The target is the NIF system FeS cluster assembly NifU N-terminal domain-containing protein.

Target sequence: MEEYSAKVMEHFFNPRNVGTMDDADGIGEVGNPRCGDIMRMYIKVKEDKITDIKFQTFGCGAAVATSSMVTEMVKGKDLDEALKITNKEVAEALDGLPPVKMHCSNLAEAGIKAAIDDYRKKNESKE

Starting minibinder: GLSKEELVRLLQKLAFEVVSKADSDEEIYEYVRKLVEVVREMEPSASSKKIYFFLYRLLRDFSDDEEKVERIQEIVARYLKELQ

A model of the two together, with the target as the first chain:
Amino acid sequence: MEEYSAKVMEHFFNPRNVGTMDDADGIGEVGNPRCGDIMRMYIKVKEDKITDIKFQTFGCGAAVATSSMVTEMVKGKDLDEALKITNKEVAEALDGLPPVKMHCSNLAEAGIKAAIDDYRKKNESKE
Amino acid sequence: GLSKEELVRLLQKLAFEVVSKADSDEEIYEYVRKLVEVVREMEPSASSKKIYFFLYRLLRDFSDDEEKVERIQEIVARYLKELQ
């Protein structure tokens, strides 16, 4: 049986940065066909830094815990620095994840990338 | 009492057992009582709403049997109402 660490359970039970953001500068929505979950990420950006971030997911405990951890890790970072944070680093910060749950945790990484891509696309369209 | 690590291990053991071993409503009820007790020991200030959604996700992590999970979760809701 797969077993979540105490740190995963703490972030699963008390996730940071859960919610929506009405005035988001970028919104990313991604699905994970392997676990059927949807992840939505909302970011505020000022001077090329993520100044605030929120997420929503209806996914598994691993998806909740990894989103909680990675949103804490990217807050305050430049967009390019945020894009360098890997699913492996997030899992390590949580004292590991069951191997089968690594696919569910990819949602957070993809969600942040999608939100940043959304922000950048919107800024390219503006003069 | 039990450490946080021991409570987390017990919680996961109970979640696995209720989805895999409990058949009757009476058996499920006894597991639900224990699950809620462990969650409350881990997080004494947690609201019933928070406990409800946490257990729902946890049980889905241990079972693909959606009908079984929904049946257990109905008993979770009843038990949490009884505690009000």

All structures and binding effects here are computed rather than measured, so they may be mistaken.

Q: Does R9->N/Q12->W in the binder weaken its interaction with the target?

A: Yes, the predicted interaction is far weaker. In the starting design's first helix, R9 forms a salt bridge with target E3, while Q12 rests against target E3 and Y4 and hydrogen-bonds to the Y4 backbone. The variant has no reliable placement on the target. Either the lost charge or the bulky tryptophan could be responsible.

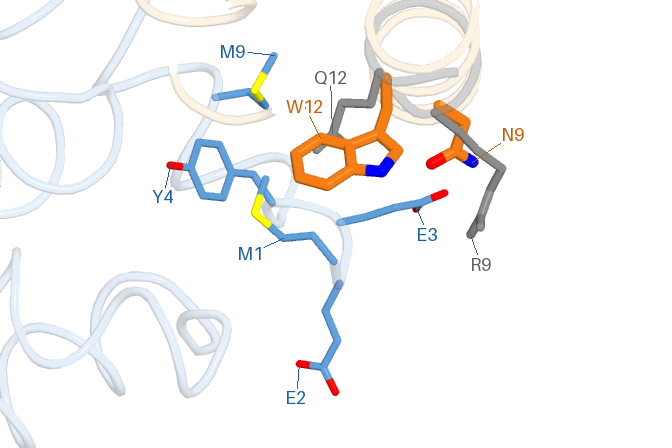
R9->N/Q12->W near target E3, Y4 and M9, with old side chains in gray, new ones in orange and target residues in blue. Each close-up shows one of several predicted models, with close polar atoms joined by dashes; some don't hold up in repeat predictions, and the text doesn't count them.

Q: Briefly, what does V39->A/E43->N do to binding?

A: It improves predicted binding, and this becomes the running best. Binder positions 39, in the second helix, and 43, in the following loop, still touch target F13, although a hydrogen bond from 43 to target N14 disappears. Binder M42 and I51 now reach F13 too, and binder L11 meets target M9. Smaller side chains may let the aromatic ring settle closer.

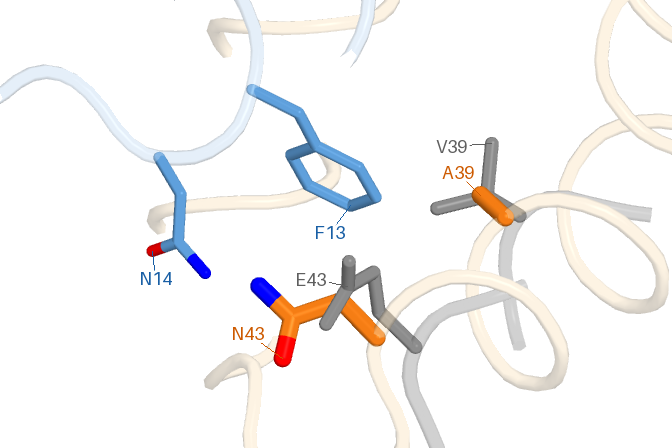
V39->A/E43->N beside target F13 and N14.

Q: Plainly, does V8->K/L58->I help or harm binding?

A: It harms predicted binding greatly. Binder V8 lies against target A6 and M9, and L58, in the binder's third helix, against target M9 and F12. With both replaced, no convincing complex emerges. Lysine probably suits this nonpolar patch poorly, though isoleucine's different branching may also matter.

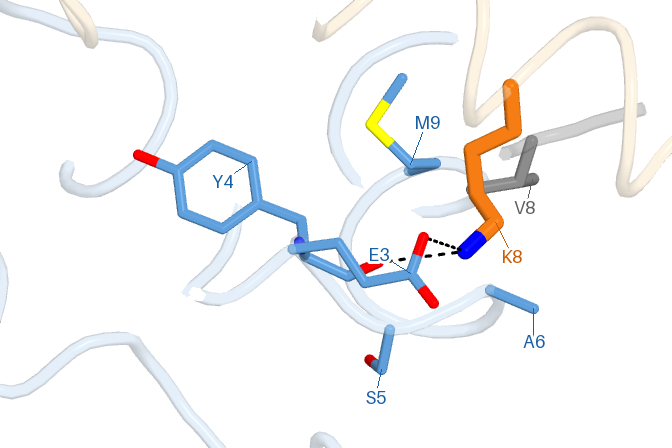
V8->K near target Y4, A6 and M9.

Q: Would R57->W/D61->I help or hurt the interaction?

A: It is predicted to hurt badly, leaving the binder's position uncertain. In the third helix, R57 touches target F12 and V64 and hydrogen-bonds to the target backbone at T57 and G59. Binder D61 hydrogen-bonds to target Y4 and the G61 backbone, and forms a salt bridge with target K101. Isoleucine's side chain can make none of these bonds, a plausible cost alongside tryptophan's bulk.

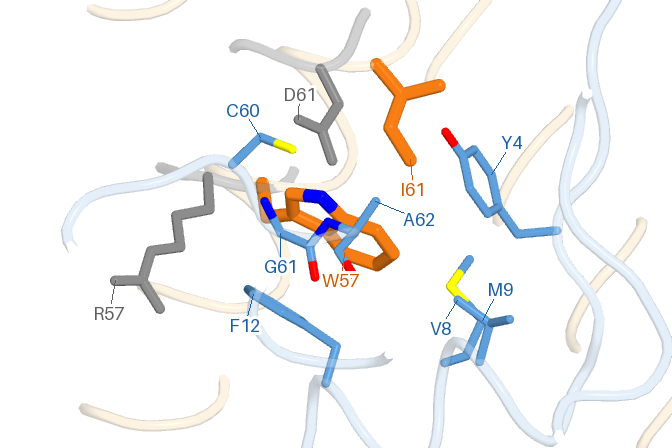
R57->W/D61->I near target Y4, F12, C60 and G61.

Q: Would you expect Q12->M/K50->R to destabilise the complex?

A: Yes, the modelled complex is much less stable. Methionine keeps glutamine's contacts with target E3, Y4 and M9 but loses the backbone hydrogen bond. At third-helix position 50, arginine preserves lysine's contacts with target F13 and N14 and adds a bond to the F13 backbone. Elsewhere, binder L58 loses target M9, and binder D61 its bond to target G61. The losses seem to outweigh the gains.

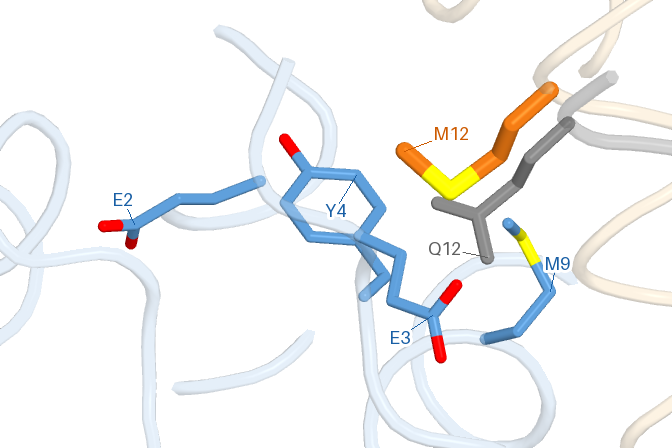
Q12->M beside target E3, Y4 and M9.

Q: Does K4->Y/R9->K weaken the interaction?

A: No, the predicted interaction tightens, and both first-helix replacements are carried forward. Binder K4 has no lasting contact, whereas tyrosine lies against target A6 and E10. Position 9 only grazes target E3, as either arginine or lysine. The ring's added surface is the likelier explanation, even though binder L11 eases away from target M9.

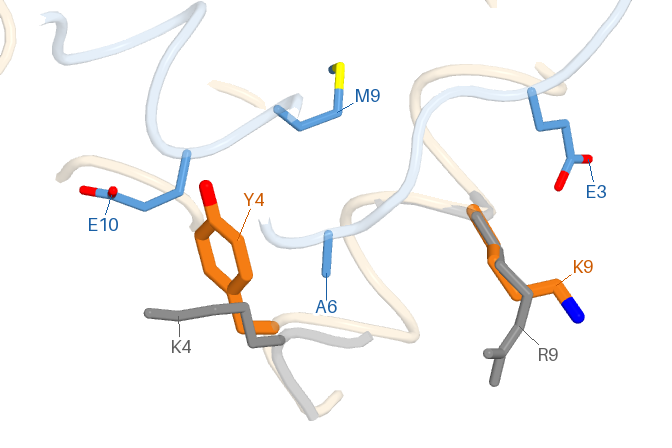
K4->Y/R9->K near target E3, A6 and E10.

Q: In short, how does E41->A/F53->Y affect binding?

A: It sharply impairs predicted binding. Neither position, in the second and third helices respectively, holds a contact with the target before or after. Yet the binder shifts: its Q12 leaves target M9, its R57 loses the bond to target G59, and its F16 meets target M1. The contacts do not explain why it moves.

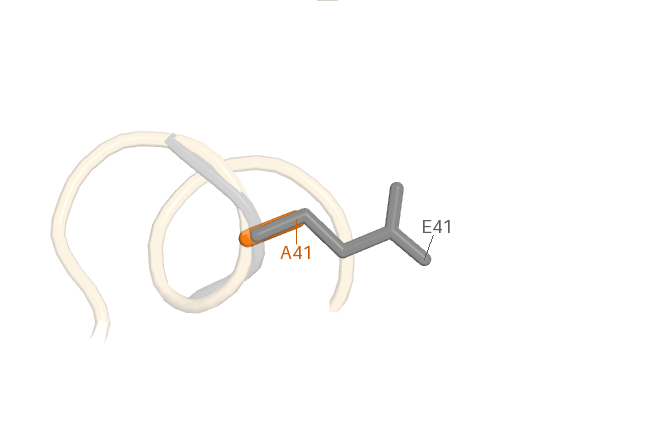
E41->A, with the old binder laid onto the new pose and no target residue close enough to draw.

Q: Can you say plainly whether K50->I/D61->W helps or harms binding?

A: It does severe harm to computed binding, and no dependable arrangement is found. Binder K50 hydrogen-bonds to target N14, and binder D61 engages target Y4, G61 and K101. Trading both charged groups for hydrophobic ones probably removes polar anchors at two points along the third helix.

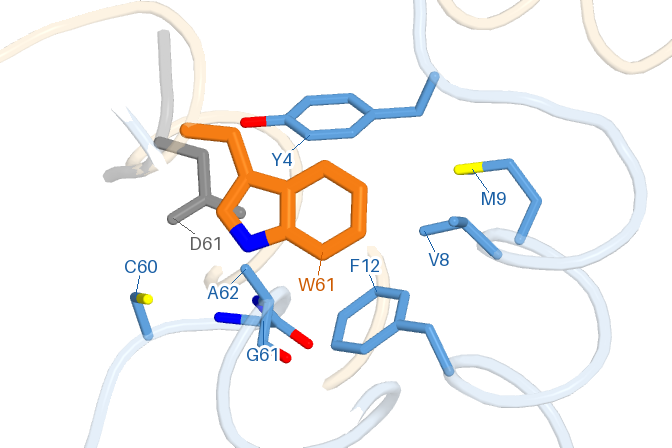
D61->W near target Y4, C60 and G61.

Q: Would E5->K/L58->K help or hurt the interaction with the target?

A: It is expected to hurt a great deal, and the variant cannot be placed with confidence. E5, in the binder's first helix, merely brushes target A6, but L58 sits against target M9 and F12. Burying a charge between those hydrophobic side chains is the more likely problem, although the charge reversal at 5 could contribute.

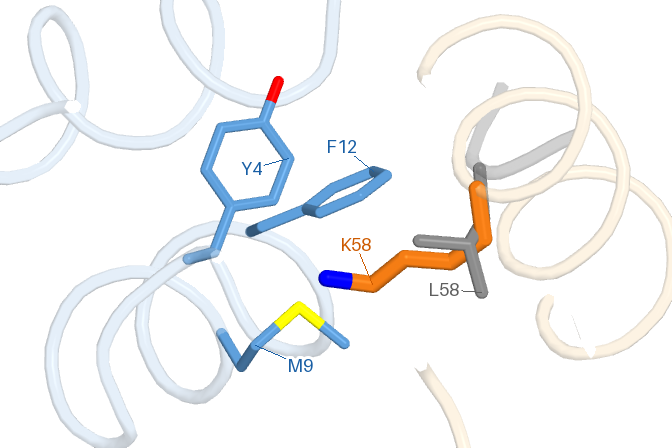
L58->K near target Y4, M9 and F12, with the variant laid onto the earlier design's pose.

Q: Is K50->R/D61->N likely to destabilise the complex?

A: Yes, the prediction is a large loss of stability, with no clear binding mode. Asparagine resembles aspartate in size but lacks the charge that pairs with target K101. The earlier variant containing R50 does retain a defined placement, so suspicion falls on N61. Both R50 variants fare poorly, however, so arginine is not cleared.

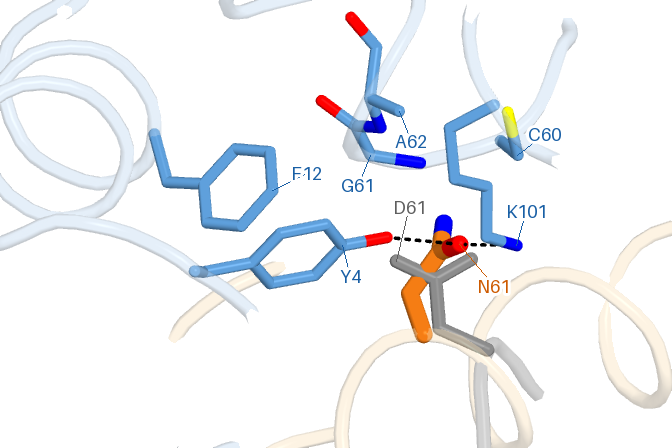
D61->N beside target Y4, G61 and K101.

Q: Does A46->G/R57->Y weaken the interaction between binder and target?

A: Yes, it greatly weakens the modelled interaction. In the binder's loop, glycine removes the methyl group that touches target F13 and may add flexibility. Tyrosine at 57 keeps target F12 but gives up target V64 and both backbone hydrogen bonds. This trial cannot tell us which changes matter.

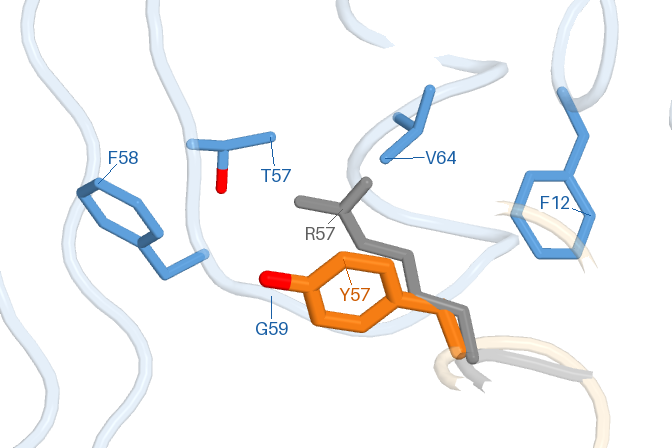
R57->Y near target F12, T57, G59 and V64.

Q: Briefly, what happens to binding with L11->A/K50->Y?

A: Predicted binding falls steeply, and no trustworthy complex forms. Binder L11 only skims target M9, while K50 lies along target F13 and bonds to target N14. A rigid ring may be unable to mimic lysine's flexible stem and charged tip. Shortening L11 might also loosen the binder's own packing.

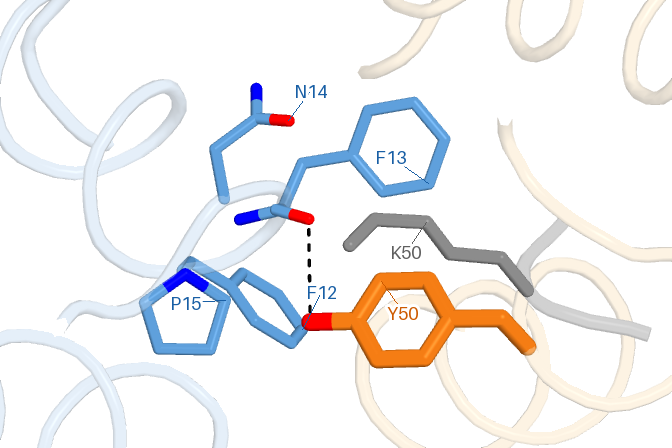
K50->Y near target F13, N14 and P15.

Q: Put plainly, does K50->D/D61->E help or harm binding?

A: It harms predicted binding substantially. Glutamate at 61 retains aspartate's bonds to target Y4, G61 and K101, but the short aspartate at 50 hardly reaches target F13 and makes no bond to N14. Binder R57 also loses target V64. The contacts point toward position 50, without proving the longer acid at 61 harmless.

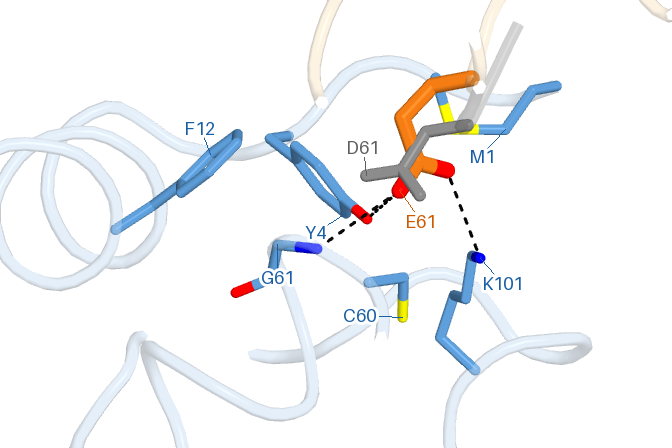
D61->E beside target Y4, G61 and K101.

Q: Would L11->Y/Q12->E help or hurt?

A: It hurts the computed interaction badly. Position 11 remains at the fringe of target M9, and glutamate keeps glutamine's contacts, including the bond to the target Y4 backbone. Binder F62 loses target M1, while other contacts appear, so the contacts offer no clear explanation. One possibility is repulsion between the new acid and target E3.

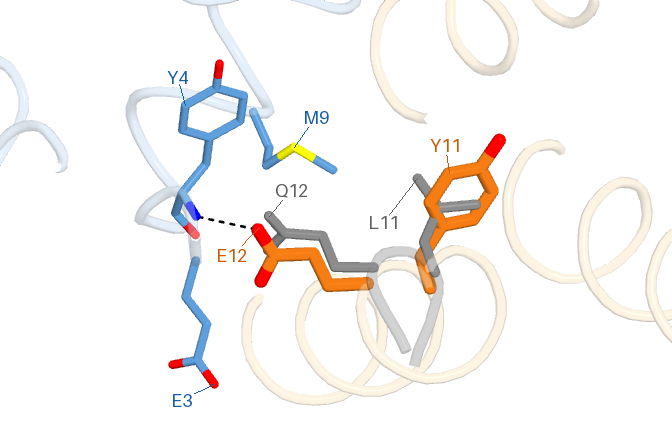
L11->Y/Q12->E near target E3, Y4 and M9.

Q: Would you expect A39->L/R57->V to destabilise the complex?

A: No, predicted stability stays about the same, and the running best is unchanged. Leucine at 39 still touches target F13. Valine at 57 gives up arginine's backbone bonds and target V64, resting on target F12 and C60, while binder N43 and K50 gain hydrogen bonds to target N14 and F13. Arginine's bonds therefore appear replaceable, though opposing effects could be cancelling.

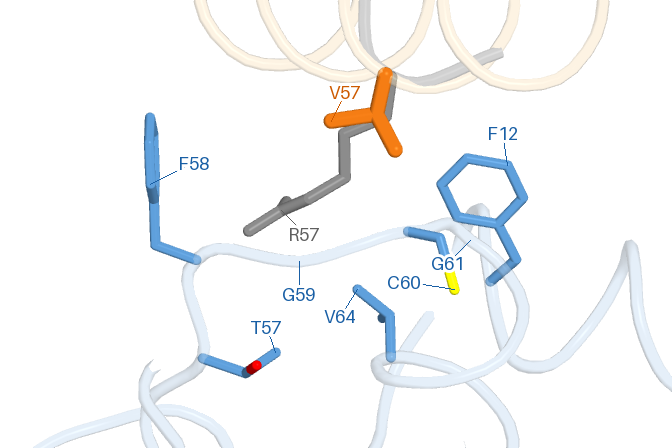
R57->V near target F12, G59, C60 and V64.

Q: Does A15->V/R57->I weaken the interaction?

A: No, the modelled interaction tightens, and both replacements join the running best. Isoleucine trades arginine's backbone bonds for packing against target F12 and C60, and binder L58 gains target Y4. A branched aliphatic side chain seems to suit this spot better than the aromatic ones tried. Position 15, in the first helix, has no persistent target contact either way, but could help indirectly.

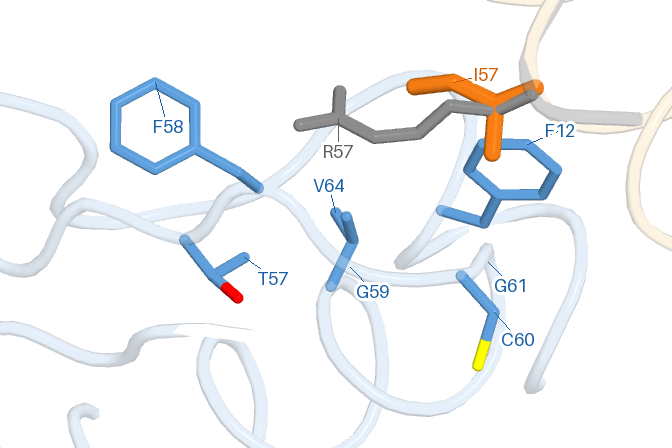
R57->I near target F12, G59, C60 and V64.

Q: In brief, what does Y4->E/K50->E do to binding?

A: It strongly impairs predicted binding. Glutamate at binder position 4 scarcely meets target A6 and E10, and E10 may repel it. At 50, lysine by now packs against target F13 and bonds to its backbone, whereas glutamate makes only glancing contact. Binder Q12 also loses target M9. Neither replacement is kept.

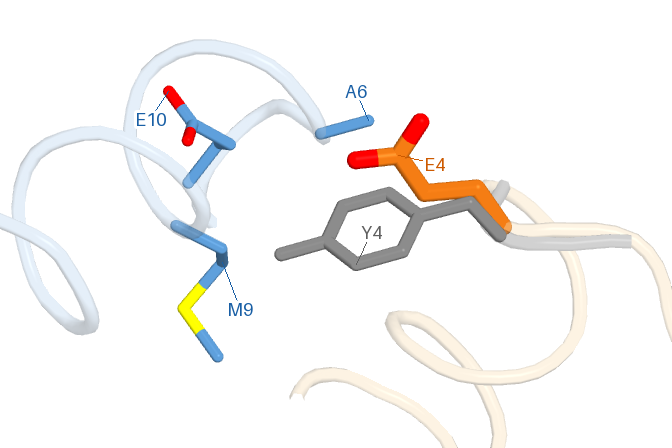
Binder Y4->E near target A6, M9 and E10.

The best design overall carries K4->Y/R9->K/A15->V/V39->A/E43->N/R57->I. It is predicted to bind far better than the start, with a confidently modelled interface.

Final sequence: GLSYEELVKLLQKLVFEVVSKADSDEEIYEYVRKLVEVAREMNPSASSKKIYFFLYILLRDFSDDEEKVERIQEIVARYLKELQ

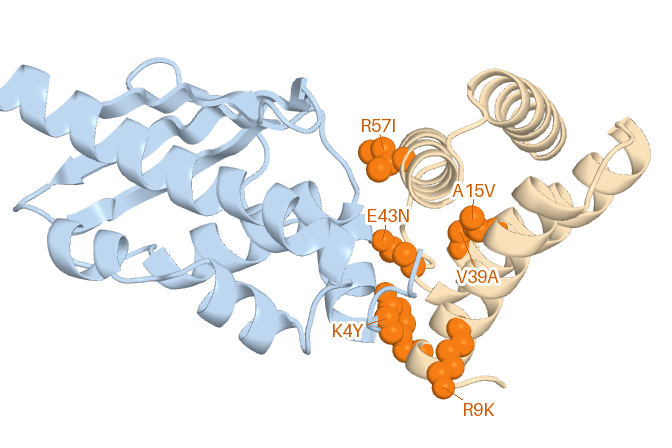
The final complex, with the target in pale blue, the binder in pale orange and side chains that differ from the start as orange spheres.

The predictions favor a binder that covers the target's hydrophobic M9, F12 and F13. Binder A39, M42, N43, A46, K50, I51 and F54 surround F13, while nonpolar V8, F54, I57 and L58 cover M9 and F12. A tyrosine at binder position 4 extends this surface to target A6 and E10. The favored polar partners are glutamine at 12 for the target Y4 backbone, lysine at 50 for target F13 or N14, and aspartate at 61 for target Y4, G61 and K101.

The predictions disfavor lysine at 8 or 58, acids at 4, 12 or 50, aromatic rings at 50 or 57, and loss of the negative charge at 61. Since all the replacements come in pairs, each preference for a single position remains an inference.